The target is an RNase H type-1 domain-containing protein from the Terrabacteria group, with this sequence: MAGTFEIVFDGGALGNPGKGYGSYRIAGPDGVVAHDRLDYGDGITNNQAEYRTLIAALERLAQHVGPDAPATTVAVRGDSNLVVNQVLGRWKVKHPDLQPLHRRAVGLLRAFGRSDVQWHRRDASVRVLGH

The starting design is a minibinder of 94 residues: SEFVDYLLDQMEQFEGMSDKEIKQYIDNQDYDADDYKRTIKESREEALELLKEKQKEYEEAGGESEELKEDIKLLKELIEFAKKLMDLLKKNYG

A model of the two together, with the target as the first chain:
């Protein structure tokens, strides 16, 4: 399933920390691959929820394309200042709880032939994800 | 411009918040203060360049374009917001 895919992701918590949640959509050449909602339970920060949601989306795309990952281009869009800038290497990852999540996200991105990670406004996330 | 959209998003996020509330919000985001301040500064610099372009277009249009007038007003608001935010960040985080 080589080709170009788009991931839109968003995560959050009711409280910070609080009840964590997220959702993502993956669109590919043949339409929507997945559009999932996730619940992370209590004790989750907003940033942890954002990272976990991105990771879940990347793992789902990796499952979908399988051995074609090195021939796959993925565009990643999100409204998280911290996650997008940290994944891009623009911002340092100082918080110990985020360091393993950051390493996992970057590792997953490197499995694809090309990745393009960009920040977008919250209303663009709402348009795609419904929240 | 991504940088102008970023400033707009941050201005909307902080709308109606006191300086104390903004500081508390930033503390809760786990931002590195230097990285965040640099991002705001760079976004402000981009908005200043765009403002110069829009002001030139407005002058060349004879000062008659309502659309350019509205763009200029918004850019000035974003530039001032970014300056106030940078000052707050310097005061509270060095």
């Amino acid at each position: 399933m080589a080709g170009t895919f788009e991931i839109v992701f968003d995560g959050g918590a009711l409280g910070n920390p609080g009840k964590g949640y997220g959702s993502y959509r993956i669109a590919g050449p043949d339409g929507v691959v997945a559009h999932d909602r996730l619940d992370y339970g209590d004790g989750i920060t907003n940033n942890q929820a954002e990272y976990r949601t991105l990771i879940a989306a990347l793992e789902r795309l990796a499952q979908h394309v399988g051995p074609d990952a090195p021939a796959t281009t993925v565009a990643v869009r999100g409204d998280s200042n911290l996650v997008v800038n940290q994944v891009l290497g623009r911002w340092k990852v100082k918080h110990p709880d985020l360091q393993p999540l950051h390493r996992r996200a970057v590792g997953l991105l490197r499995a694809f032939g090309r990745s393009d990670v960009q920040w977008h406004r919250r209303d663009a996330s709402v348009r795609v994800l419904g929240h | 411009s991504e940088f102008v959209d970023y400033l707009l998003d941050q201005m909307e996020q902080f709308e109606g918040m006191s300086d104390k509330e903004i500081k508390q919000y930033i503390d809760n985001q786990d931002y590195d203060a230097d990285d965040y301040k640099r991002t705001i500064k760079e976004s402000r610099e981009e908005a200043l360049e765009l403002l110069k372009e829009k002001q030139k277009e407005y002058e060349e249009a004879g000062g008659e374009s309502e659309e350019l007038k509205e763009d200029i007003k918004l850019l000035k608001e974003l530039i001032e917001f970014a300056k106030k935010l940078m000052d707050l960040l310097k005061k509270n985080y060095g």

The site on the target includes a loop bearing Arg90, Trp91, Lys92, Lys94 and His95, along with the helix residues Asn46, Asn47, Asn81 and Leu82. Gln118 and Trp119 lie on a strand, and Asn16 and Arg121 in other loops.

Every structure and binding verdict here comes from prediction, not measurement. Each design makes one edit to the parent, the best design so far, and is ranked against it.

Problem: Leu8, in the binder's first helix, only grazes the target's Arg121. What is the verdict on L8I: a help, a hindrance, or neither for binding?

Solution: Neither, really, in the prediction. Ile8 is just as marginal a neighbour of Arg121, so exchanging similar hydrophobic side chains probably changes little that the target meets. Leu8 stays.

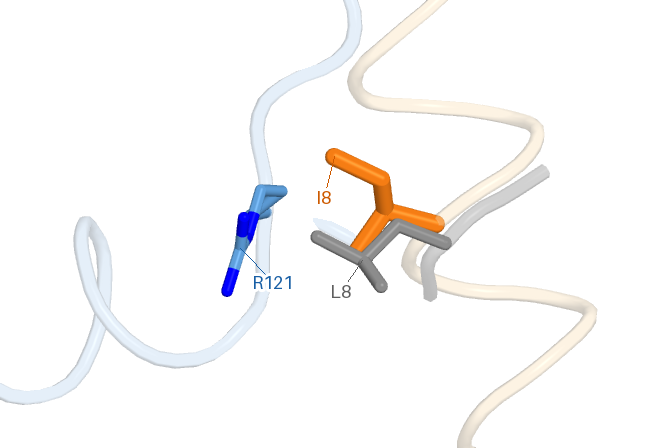
L8I beside the target's Arg121, with the old side chain in gray, the new one in orange and target residues in blue. The close-ups each come from a single predicted structure, whose polar contacts are dashed; a bond that most other predictions lack is treated as absent in the text.

Problem: Tyr36, in the binder's third helix, rests against the target's Trp91. Say whether Y36N raises binding.

Solution: It doesn't; it lowers predicted binding sharply, and the design cannot be placed reliably on the target. A small polar amide is probably a poor substitute for an aromatic ring against tryptophan. The parent keeps Tyr36.

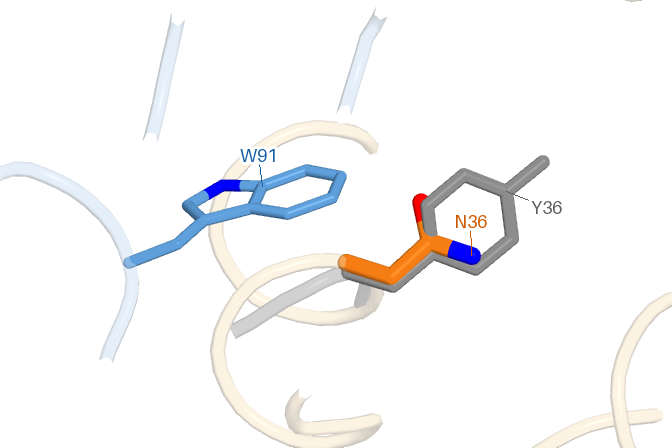
Y36N laid onto the parent's pose, with the target's Trp91.

Problem: Asp35, in the binder's third helix, touches the target's Trp91, hydrogen-bonds to the backbone of Lys92 and forms a salt bridge with that lysine. Does the D35V design outperform the parent at binding?

Solution: No, it is predicted to underperform by a wide margin, with no dependable bound structure. Valine can supply neither the hydrogen bond nor the charge pairing, which likely explains the loss. Asp35 stays.

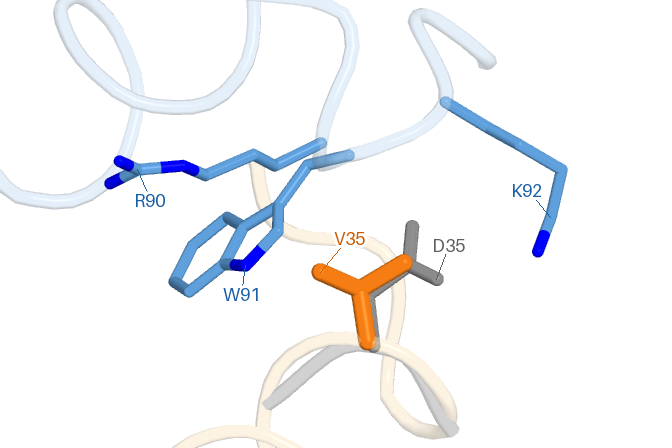
D35V laid onto the parent's pose, with the target's Arg90, Trp91 and Lys92.

Problem: Glu2, in the binder's first helix, brushes the target's Arg90 and Trp119. Following E2N, how does the binder compare with the parent?

Solution: It is predicted to bind far better. Asn2 hydrogen-bonds to the backbone of Trp119, and the binder's Tyr6 gains a hydrogen bond to the target's Asn81. The shorter amide, which can donate as well as accept hydrogen bonds, seems to suit the strand's backbone and may help seat the helix. E2N is carried forward.

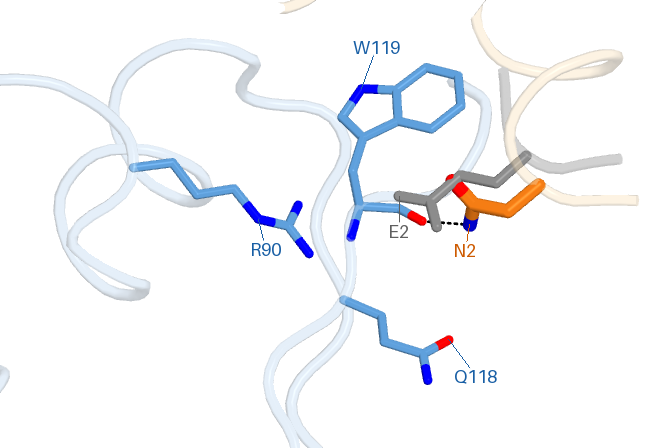
E2N with the target's Arg90, Gln118 and Trp119.

Problem: Asp32, in the loop between the binder's second and third helices, forms salt bridges with the target's Lys92 and Lys94 and lies against the latter. Does D32E hurt binding?

Solution: Yes, it hurts predicted binding badly. Glu32 touches both lysines but pairs its charge only with Lys92. The binder's Asn28, Gln29 and Tyr31 lose hydrogen bonds to the target's Asn16, Asn47 and Asn81, respectively, while its Asp30 and Asp35 gain contacts. Since the charge is unchanged, the extra length may be shifting the loop unfavourably. The edit is dropped.

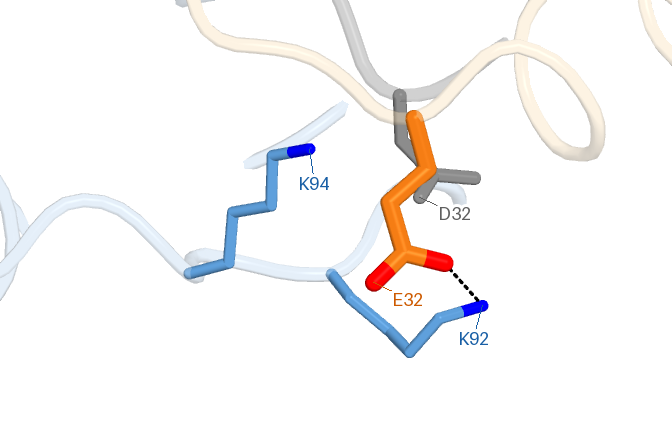
D32E with the target's Lys92 and Lys94.

Problem: Arg38, in the binder's third helix, hydrogen-bonds to the backbone of the target's Arg90. Does R38L confer improved recognition of the target?

Solution: No, predicted recognition worsens. Leu38 makes no lasting contact with the target. This design alone cannot tell whether the cost comes from losing arginine or from introducing leucine. Arg38 stays.

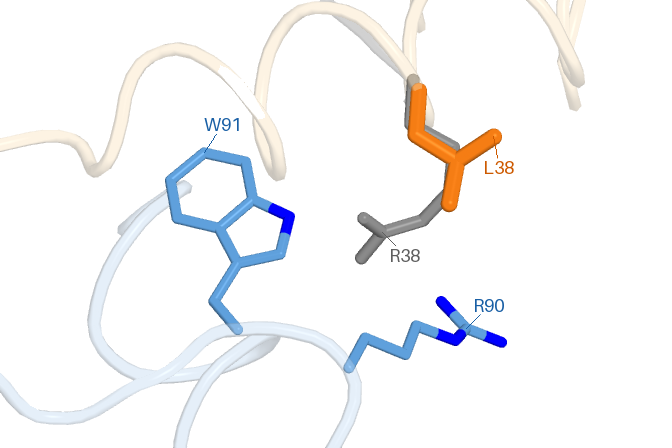
R38L with the target's Arg90 and Trp91.

Problem: D35N puts an amide in place of the binder's Asp35 carboxylate, which lies by the target's Trp91 and engages the backbone and charge of Lys92. Is it a help, a hindrance, or neither?

Solution: A large hindrance to predicted binding, and no trustworthy pose emerges. Asparagine has nearly the same size as aspartate and can still hydrogen-bond, so the negative charge is probably what matters. The parent is unchanged.

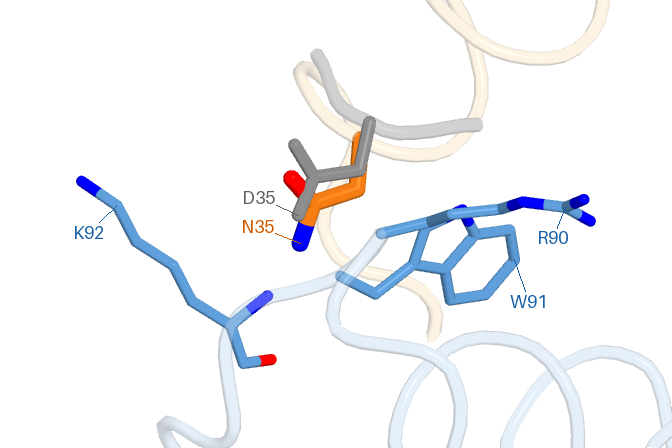
D35N with the target's Arg90, Trp91 and Lys92.

Problem: D32W places a bulky aromatic ring in the binder's loop, where Asp32 pairs with the target's Lys92 and Lys94. Say whether it raises binding.

Solution: It doesn't; computed binding is flat. Trp32 leans on Lys94 and the salt bridges disappear. Several hydrogen bonds are lost elsewhere, while the binder's Gln29 gains a backbone hydrogen bond to the target's Lys94, and its Asp30 reaches the target's Asn47 and Leu98.

The salt bridges thus appear replaceable, perhaps because a ring along the lysine's hydrocarbon chain compensates. A lost salt bridge alone is therefore unlikely to explain D32E. Asp32 stays.

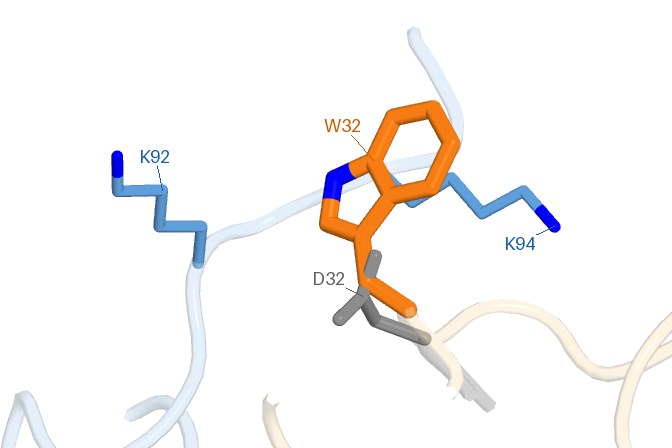
D32W with the target's Lys92 and Lys94.

Problem: Tyr31, in the same binder loop, hydrogen-bonds to the target's Asn81 and nestles against Asn81, Leu82 and Trp91. Does the Y31L design outperform the parent?

Solution: No, they are predicted to perform alike. Leu31 keeps only the contact with Trp91, and the binder's Tyr6 and Asn28 lose hydrogen bonds. New contacts may offset this, as the binder's Asp5, Asp30 and Asp32 add interactions with the target's Trp119, Asn47 and Lys92, respectively. Hydrophobic contact with Trp91 may be enough at this position. Tyr31 is retained.

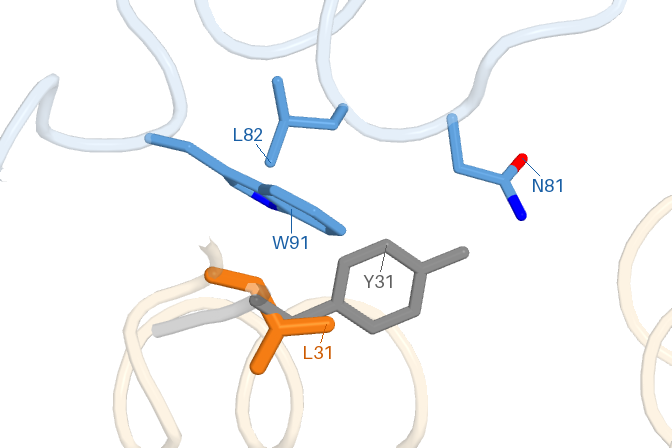
Y31L with the target's Asn81, Leu82 and Trp91.

Problem: Thr39, in the binder's third helix, hydrogen-bonds to the target's Trp91. Following T39Y, how does binding compare with the parent's?

Solution: It is expected to be far worse. Tyr39 presses against the target's Asn81 and Trp91 without that hydrogen bond. Among other shifts, the binder's Tyr31 loses its hold on Asn81. The large ring probably crowds a space suited to a small hydroxyl-bearing side chain. Thr39 stays.

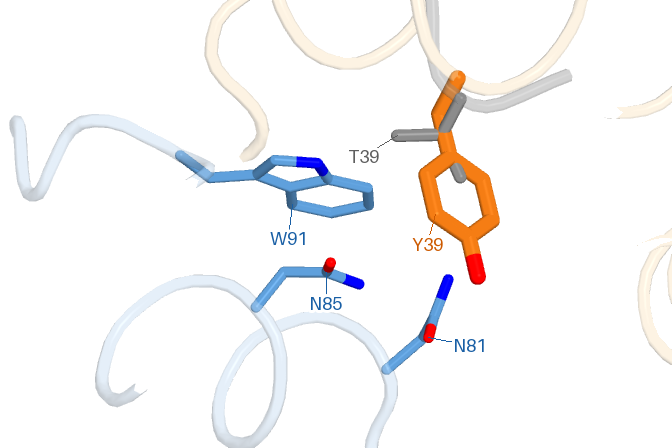
T39Y with the target's Asn81, Asn85 and Trp91.

Problem: D35I sets a branched hydrophobic side chain where the binder's Asp35 meets the target's Trp91 and Lys92. Does it hurt binding?

Solution: Yes, modelled binding suffers greatly, and the binder's placement becomes uncertain. As with valine, a nonpolar group near Trp91 apparently cannot make up for the polar grip on Lys92. The edit is set aside.

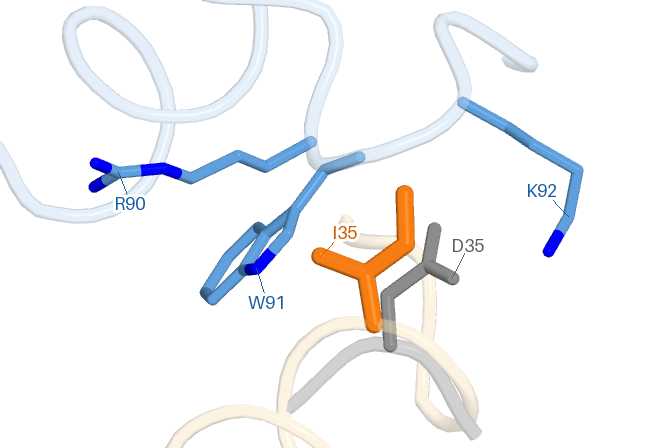
D35I laid onto the parent's pose, with the target's Arg90, Trp91 and Lys92.

Problem: R38A trims the binder's Arg38, a hydrogen-bond partner of the target's Arg90 backbone, to a methyl group. Does it improve recognition?

Solution: No; predicted recognition is essentially unaffected. Ala38 has no persistent contact with the target, so the hydrogen bond looks dispensable. The cost of R38L then seems to come from leucine itself, for a reason the contacts do not reveal. The parent keeps Arg38.

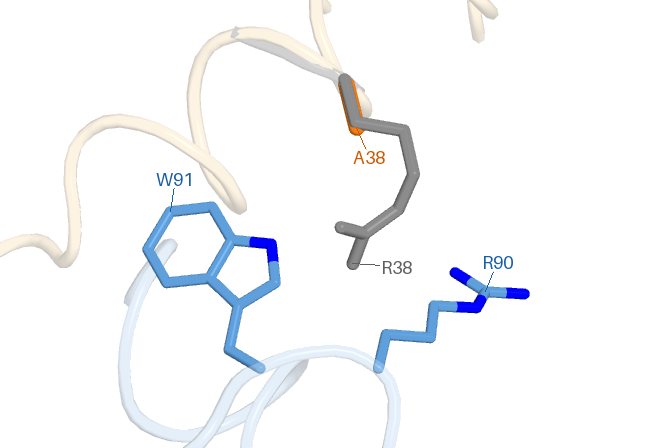
R38A with the target's Arg90 and Trp91.

Problem: The binder's Asp35 sits against the target's Trp91 and pairs with Lys92. What is the verdict on D35L: a help, a hindrance, or neither?

Solution: A severe hindrance in the prediction, leaving no convincing bound arrangement. Leucine branches at the same carbon as aspartate, so a similar outline seems insufficient without the charge, in agreement with the other edits here. Asp35 stays.

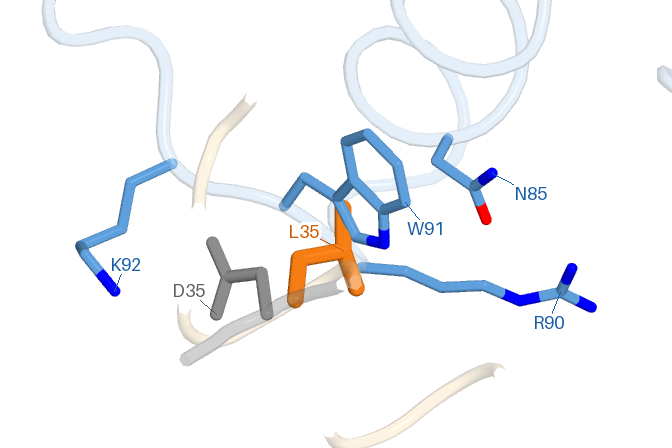
D35L laid onto the parent's pose, with the target's Asn85, Arg90, Trp91 and Lys92.

Problem: Asn28, in the binder's second helix, hydrogen-bonds through its own backbone to the target's Asn16. Say whether N28F raises binding.

Solution: It does, according to the prediction. Phe28 preserves the backbone hydrogen bond and also lays its side chain against Asn16. The gain plausibly comes from this added contact surface, obtained without giving up the polar interaction. N28F joins E2N in the parent.

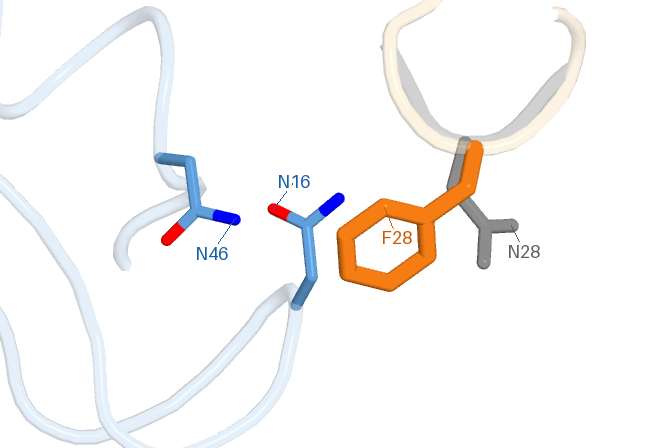
N28F with the target's Asn16 and Asn46.

Problem: Tyr6, in the binder's first helix, hydrogen-bonds to the target's Asn81 and lies against both Asn81 and Trp119. Does the Y6N design outperform the parent?

Solution: Yes, it is predicted to outperform it. Asn6 still hydrogen-bonds to Asn81 and touches Trp119. The binder's Phe3 now meets the target's Arg90, while its Asp5 leaves the target's Arg121. The smaller side chain may let the helix settle more favourably while preserving the polar link. Y6N is carried forward.

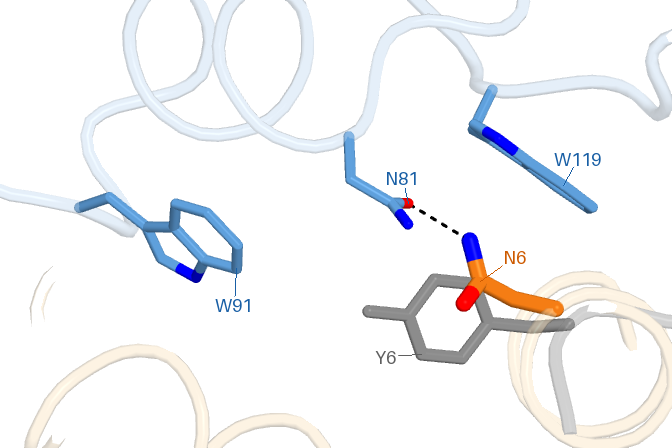
Y6N with the target's Asn81, Trp91 and Trp119.

Problem: Asp30, in the binder's loop, rests on the target's His95 and hydrogen-bonds to it. Following D30T, how does the binder compare with the parent?

Solution: It is predicted to bind far worse, and no reliable complex is obtained. Threonine is neutral and branches close to the backbone, so it may fail to engage His95 or may distort the loop. Asp30 stays.

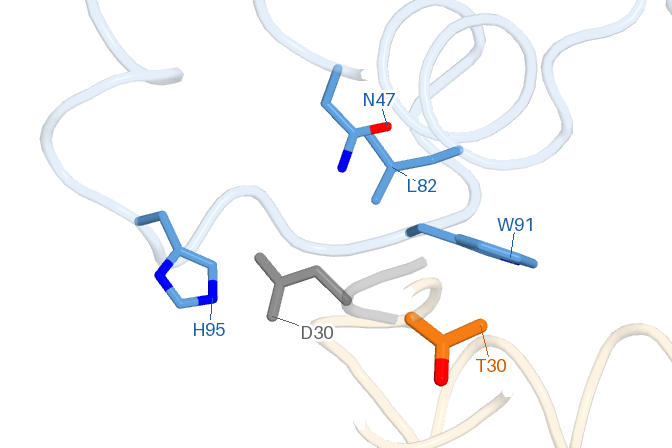
D30T laid onto the parent's pose, with the target's Asn47, Leu82, Trp91 and His95.

The best design overall carries E2N, Y6N and N28F. Its interface is modelled with confidence, and its predicted binding is far better than that of the start.

Its sequence is: SNFVDNLLDQMEQFEGMSDKEIKQYIDFQDYDADDYKRTIKESREEALELLKEKQKEYEEAGGESEELKEDIKLLKELIEFAKKLMDLLKKNYG

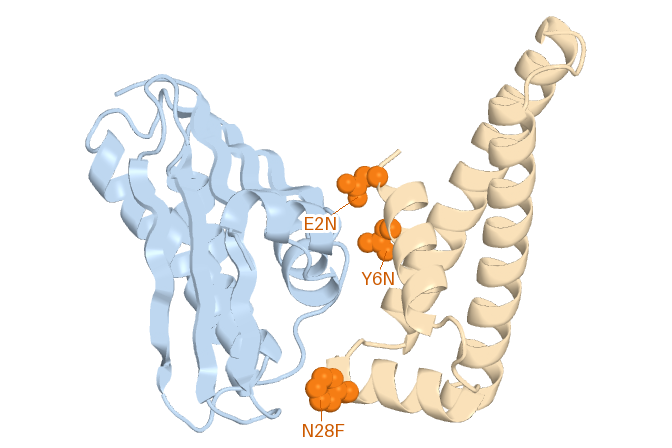
The whole final complex, with the target in pale blue, the binder in pale orange and the side chains changed by E2N, Y6N and N28F as orange spheres.

Against this target, the predictions favour a binder whose loop and third helix grip the target's stretch from Trp91 to His95. On the binder, that means aspartate at 35 for Lys92, aspartate at 30 for His95, and an aromatic ring at 36 and a small hydrogen-bonding side chain at 39, both for Trp91. Around this core they favour short amides at binder positions 2 and 6, facing the target's Trp119 backbone and Asn81, and phenylalanine at 28 against the target's Asn16.

The binder tolerates isoleucine at 8, leucine at 31, tryptophan at 32 and alanine at 38, each without predicted gain. The predictions argue against uncharged replacements at 35, threonine at 30, asparagine at 36, a bulky ring at 39 and, less strongly, leucine at 38. They also disfavour glutamate at 32, where a seemingly conservative edit costs far more than a drastic one.